Side-chain replacements in a minibinder against a DUF3168 domain-containing protein

The surface covered by the binder on its target, a DUF3168 domain-containing protein from Tenacibaculum soleae, consists mainly of a helix and a neighboring strand. The helix mixes hydrophobic and acidic side chains, and arginines lie where the chain turns into the strand.

Target sequence: MFTEFSTQVNTDLRSVTNLTALLSKGVDGVRPLMAEAEDGDNLVVYRVKNNGLATKDYAQEWQLVVTCWATTYNTAVQIADAVIIGLLEYRKYRFVGGEPQFNEQGQIYTELIFNILK

The starting design was a helical minibinder of 88 residues: MTEEEKKLMKAFEDFLKELEKELEKGDSEELLKKLELVRDYFLEIFKKALESVDDADKRLQAMQLYYFIERRLNKLEEKIEELEKKKK

A model of the two together, with the target as the first chain:
Amino acid sequence: MFTEFSTQVNTDLRSVTNLTALLSKGVDGVRPLMAEAEDGDNLVVYRVKNNGLATKDYAQEWQLVVTCWATTYNTAVQIADAVIIGLLEYRKYRFVGGEPQFNEQGQIYTELIFNILK
Amino acid sequence: MTEEEKKLMKAFEDFLKELEKELEKGDSEELLKKLELVRDYFLEIFKKALESVDDADKRLQAMQLYYFIERRLNKLEEKIEELEKKKK
Repeated sequence: MFTEFSTQVNTDLRSVTNLTALLSKGVDGVRPLMAEAEDGDNLVVYRVKNNGLATKDYAQEWQLVVTCWATTYNTAVQIADAVIIGLLEYRKYRFVGGEPQFNEQGQIYTELIFNILK
Repeated sequence: MTEEEKKLMKAFEDFLKELEKELEKGDSEELLKKLELVRDYFLEIFKKALESVDDADKRLQAMQLYYFIERRLNKLEEKIEELEKKKK
């Protein structure tokens, strides 16, 4: 479940050419869980989560969170756009929300949330 | 909002009204198929809107508009799926 969805997400993100062209390390800029110093300044970090909410049918929801890091506001928006478009074309994800933000150090990031379709 | 964006939003709202009427008539599979066509249509519009826009604020505005559309479609999909469960 985690492994299957994480592998799917890794493959899907790394296959989005318009995204990887924006990343400092290309396809290697698609990282699970957290960035490392070697990943460069423009990268995406993804994680798969089980929402854990009991619905009325006790169904589990699987979500994808993509964190997009960039050094400029324009690049941050371009990365976010590329992630949204690329993932929605696979028809395996539904976009829930997200927008660019700044952390307290002035770094620009976007947290994008998708529902993963079963 | 530009005049083109206003026309797009009106067309979207009119489409939602028609789907909600059809929801009351009850062919859930056909409605879900129509939703997927509409998702494809708006995704293409979003892609085209971004092709010539370099301005980050205009790109963000386009993303927020598309997010609004996508969220409304997701809510309607949830309603259709819930009604399908009740009928079966």

All structures and outcomes were computed rather than measured, by predicting each complex and assessing its interface. Each candidate was made from the running best and compared with it. The starting design could not be placed reliably on the target, so its contacts were unknown.

1. Asn74→Thr put a β-branched side chain in the binder's third helix, where the asparagine had no established partner. Predicted affinity was lower. The placement remained uncertain, although threonine's modest helix propensity may have contributed.

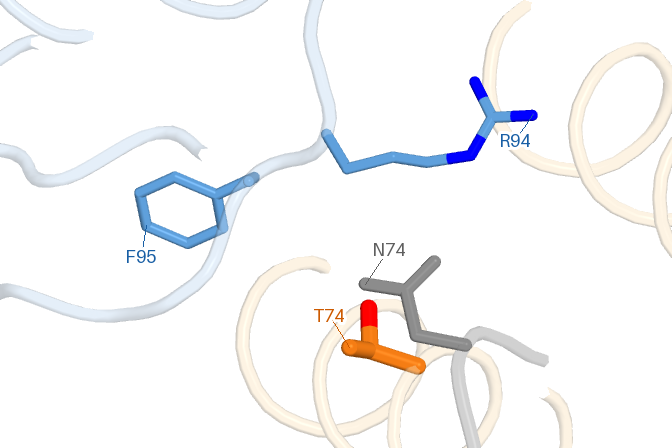
Binder Asn74→Thr is shown with target Arg94 and Phe95, with the old side chain gray, the new one orange and target residues blue. Throughout, dashed lines are the polar contacts of just the one model drawn; some don't hold up in repeat predictions, and the text doesn't count them.

2. Arg39→Trp exchanged a positive charge of unknown contacts in the second helix for a bulky aromatic group. The calculation disfavored it, and no dependable binding geometry emerged to explain why.

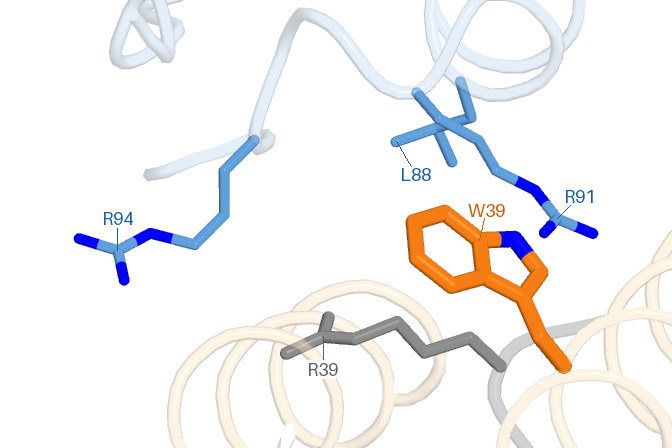
Binder Arg39→Trp is shown with target Leu88, Arg91 and Arg94.

3. Asn74→Glu replaced the third-helix amide with a longer, negatively charged side chain. The candidate was a poorer predicted binder, again without assignable contacts. Glutamate suits helices well, so helix propensity alone could not explain both results at this position.

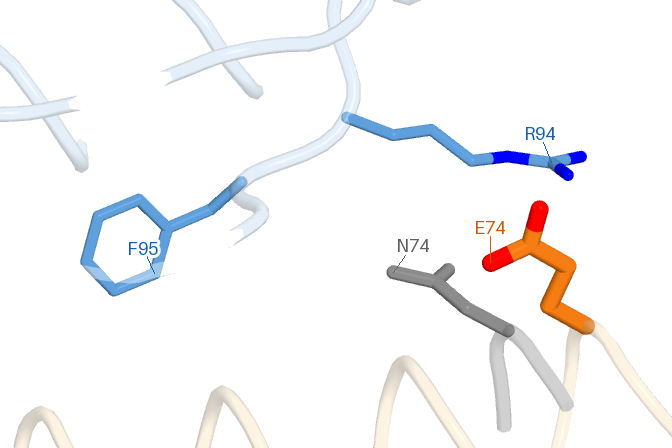
Binder Asn74→Glu is shown with target Arg94 and Phe95.

4. Phe46→Gln removed an aromatic ring from the second helix, while Glu77→Trp added an aromatic group to the third. Neither original residue had known partners. The pair was predicted to weaken binding, but the complex stayed ill defined and the two effects could not be separated.

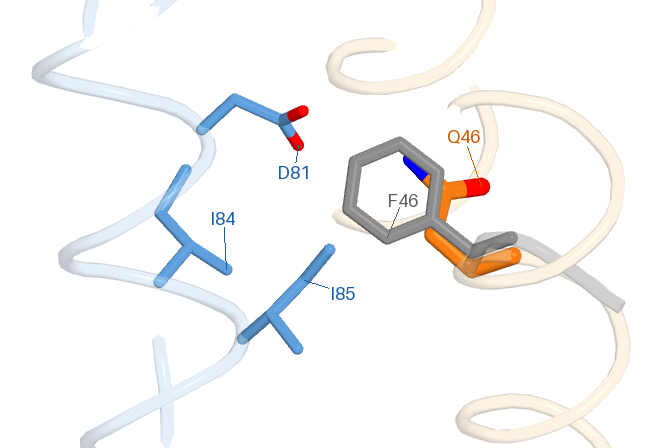
Binder Phe46→Gln is shown with target Asp81, Ile84 and Ile85.

5. Lys17→Ala and Lys85→Ala trimmed lysines of undetermined contacts from the first and third helices. Predicted affinity was essentially unchanged, and the pair was not kept. Neither alanine touched the target consistently, suggesting that both lay outside the interface.

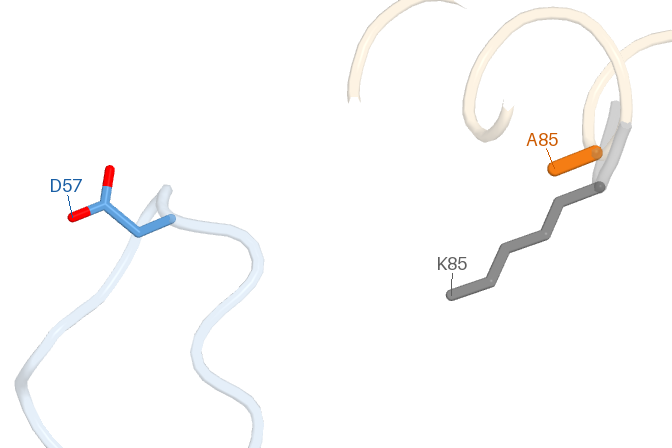
Binder Lys85→Ala is shown with target Asp57.

6. Asn74→Phe put a hydrophobic ring in place of the small polar residue in the third helix. The calculation disfavored this candidate, whose position on the target was unresolved. Asparagine had now been preferred to branched, acidic and aromatic alternatives, hinting that its compact amide mattered.

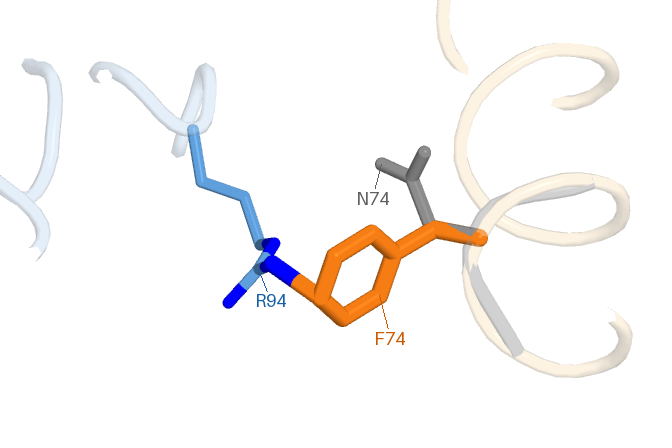
Binder Asn74→Phe is shown with target Arg94, with the old binder superimposed on the new pose.

7. Lys6→Arg changed the shape of a first-helix residue with no known partner. Predicted binding stayed about the same, and lysine was retained. No contacts could be assigned, but the result was consistent with a conservative exchange of positive side chains.

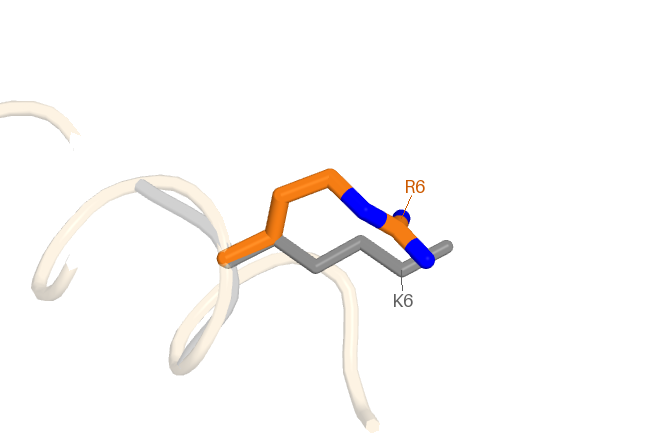
Binder Lys6→Arg is shown with no target residue near enough to draw.

8. Glu78→Arg reversed a charge in the third helix, where the glutamate's contacts were undefined. The calculation neither favored nor disfavored it, so it was set aside. With the placement still doubtful, this said little about the local electrostatics.

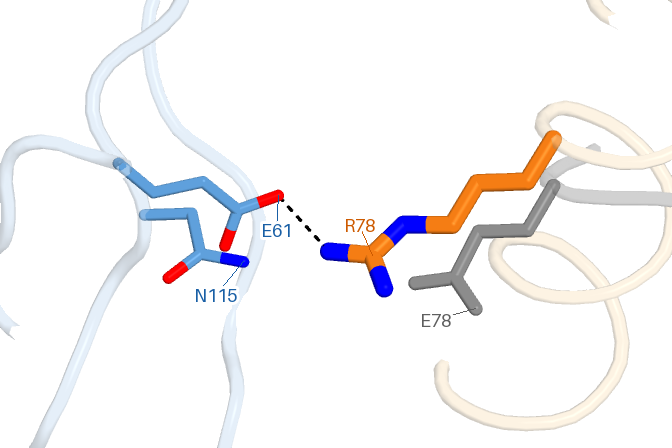
Binder Glu78→Arg is shown with target Glu61 and Asn115.

9. Arg59→Ile and Glu70→Lys removed one charge and reversed another, at third-helix positions without established contacts. Predicted affinity fell. The model was too uncertain to attribute the loss to either replacement.

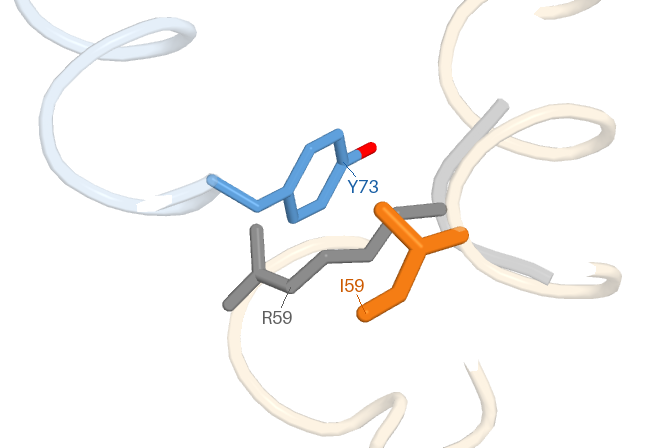
Binder Arg59→Ile is shown with target Tyr73, with the old binder superimposed on the new pose.

10. Lys47→Arg conserved a charge in the second helix, while Met63→Glu introduced one in the third. What the old residues touched was unknown. This was a poorer predicted binder, with no trustworthy placement. Making a hydrophobic residue acidic was the more drastic change, but it was not tested alone.

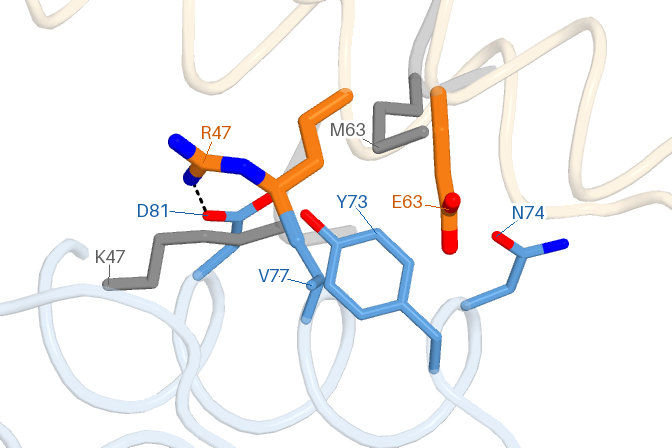
Binder Met63→Glu and Lys47→Arg are shown with target Tyr73, Asn74, Val77 and Asp81, with the old binder superimposed on the new pose.

11. Glu70→Lys made the third-helix charge reversal of candidate 9 on its own. It was predicted to weaken binding, leaving the starting design as the running best. The reversal was thus unfavorable without any change at binder position 59, although no reliable contacts showed why.

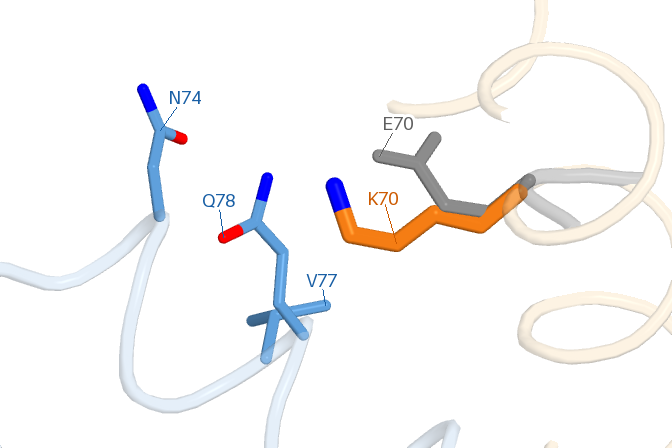
Binder Glu70→Lys is shown with target Asn74, Val77 and Gln78, with the old binder superimposed on the new pose.

12. Tyr67→Trp and Glu82→Arg enlarged an aromatic side chain and reversed a charge, both at third-helix positions with unassigned partners. Predicted affinity hardly moved, and neither replacement was carried forward. The binding geometry remained unsettled.

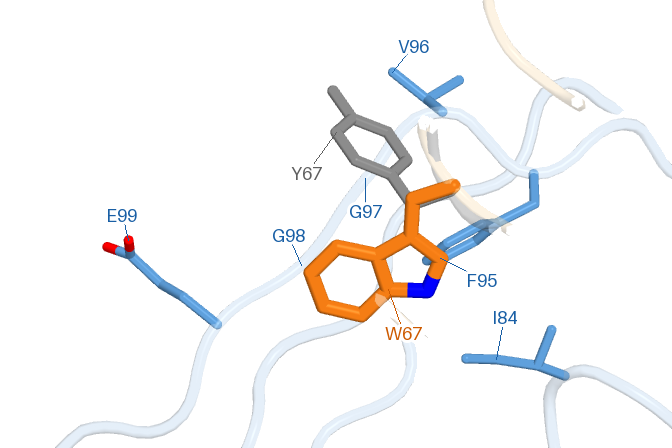
Binder Tyr67→Trp is shown with target Ile84 and Phe95 through Glu99.

13. Phe46→Tyr and Leu50→Val added a hydroxyl and shortened an aliphatic side chain, one turn apart in the second helix. Neither old residue had defined contacts. Predicted affinity was far higher, and the candidate became the running best. The binder now had a credible position, with its Tyr46 lying against target Asp81, Ile84 and Ile85 and hydrogen-bonding to Asp81. Binder Val50 rested against target Asp81 and Ile85. Tyrosine plausibly suited this mixed patch because its ring could cover the isoleucines while its hydroxyl reached the carboxylate, a combination that neither phenylalanine nor glutamine offers. Valine may also have improved the fit, however, so the gain belonged to the pair.

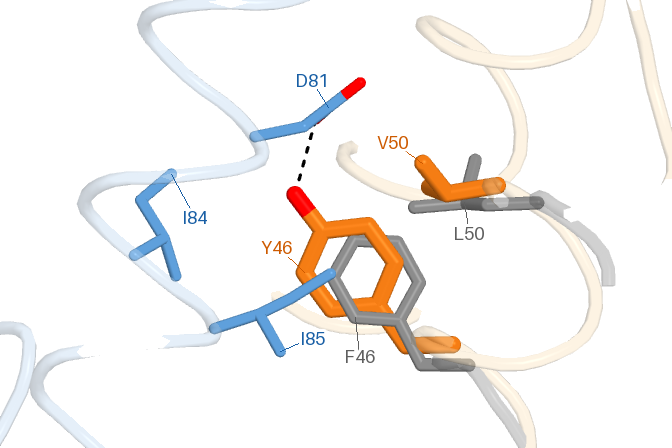
Binder Phe46→Tyr and Leu50→Val are shown with target Asp81, Ile84 and Ile85.

14. Leu43→Phe enlarged a second-helix residue that had touched target Ile85 and Leu88. The calculation favored the replacement, and it joined Tyr46 and Val50 in the running best. Binder Phe43 kept the leucine's partners and also reached target Glu89, so the ring probably covered the target helix more fully. Elsewhere, binder Arg59 left target Gln78 and formed a salt bridge with target Asp81, while binder Leu60 met target Tyr73. Binder Glu70 and Asn74 lost their hydrogen bonds to the backbone of target Phe95. The gains along the target helix apparently outweighed these losses at the strand.

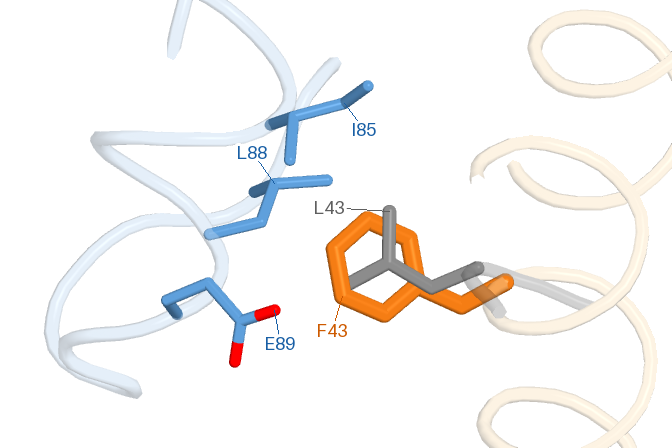
Binder Leu43→Phe is shown with target Ile85, Leu88 and Glu89.

15. Arg59→Lys and Tyr67→Gln altered the third helix. The arginine had formed the salt bridge with target Asp81, while the tyrosine had lain across target Phe95, Val96 and Gly97 and hydrogen-bonded to the Val96 backbone. The candidate was a better predicted binder and became the running best. Binder Lys59 lay against target Val77 without the salt bridge. Binder Gln67 still touched target Phe95 and Gly97, but bonded to the backbone of target Gly98. In addition, binder Ala56 met target Val77, and binder Asn74 regained its bond to the target Phe95 backbone. A flexible amide may suit the accessible backbone of a glycine-rich strand, though neither replacement was tested alone.

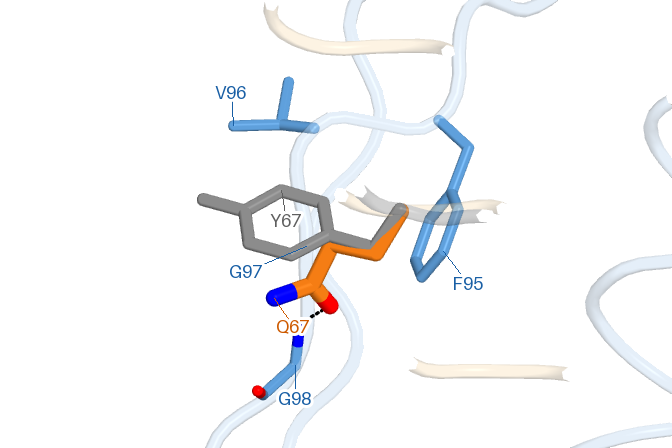
Binder Tyr67→Gln is shown with target Phe95, Val96, Gly97 and Gly98.

16. Tyr66→Phe removed the hydroxyl from a third-helix ring that had contacted target Leu88 and Phe95. Predicted affinity was about the same, so tyrosine stayed. The phenylalanine kept those contacts and added target Ile84, suggesting that either ring could serve this hydrophobic patch and that the hydroxyl mattered little.

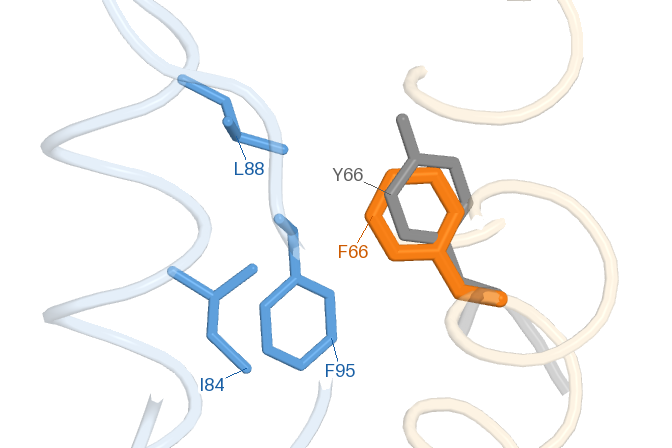
Binder Tyr66→Phe is shown with target Ile84, Leu88 and Phe95.

The best design overall was candidate 15, carrying Leu43→Phe, Phe46→Tyr, Leu50→Val, Arg59→Lys and Tyr67→Gln. It was a far better predicted binder than the starting design, and its interface was modelled with confidence.

Final sequence: MTEEEKKLMKAFEDFLKELEKELEKGDSEELLKKLELVRDYFFEIYKKAVESVDDADKKLQAMQLYQFIERRLNKLEEKIEELEKKKK

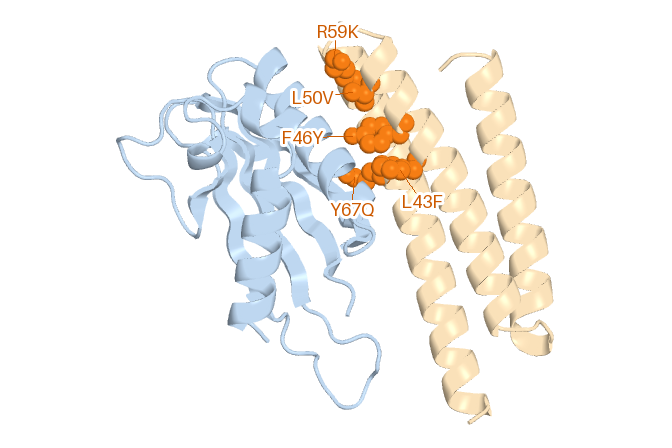
The final complex is shown with the target pale blue, the binder pale orange and the side chains that differ from the start as orange spheres.

Against the target helix, the predictions favored hydrophobic coverage of Ile84, Ile85 and Leu88, together with a hydrogen bond to Asp81. The binder supplied this through an aromatic ring at position 43 and tyrosine at 46 paired with the compact valine at 50. Binder Met63 covered target Ala80 and Ile84, and either tyrosine or phenylalanine served at binder position 66. Binder Ala56, Lys59 and Leu60 extended the contact toward target Tyr73 and Val77.

Along the target strand, the favored design used polar side chains to reach the backbone: binder Gln67, Arg71 and Asn74 bonded to target Gly98, Val96 and Phe95, respectively. Complementary charges bordered the site, pairing binder Glu36 and Glu77 with target Arg94, binder Asp40 with target Arg91, and binder Lys47 with target Glu89.

The predictions disfavored threonine, glutamate or phenylalanine at binder position 74, lysine at 70, and tryptophan at 39, even though the retained Arg39 lay near the like charge of target Arg94. Glutamine at binder position 46, isoleucine at 59 and glutamate at 63 were disfavored only alongside other replacements. All these cautions came from designs of uncertain placement, so they are more tentative than the predicted preference for aromatic packing on the helix and hydrogen bonding along the strand.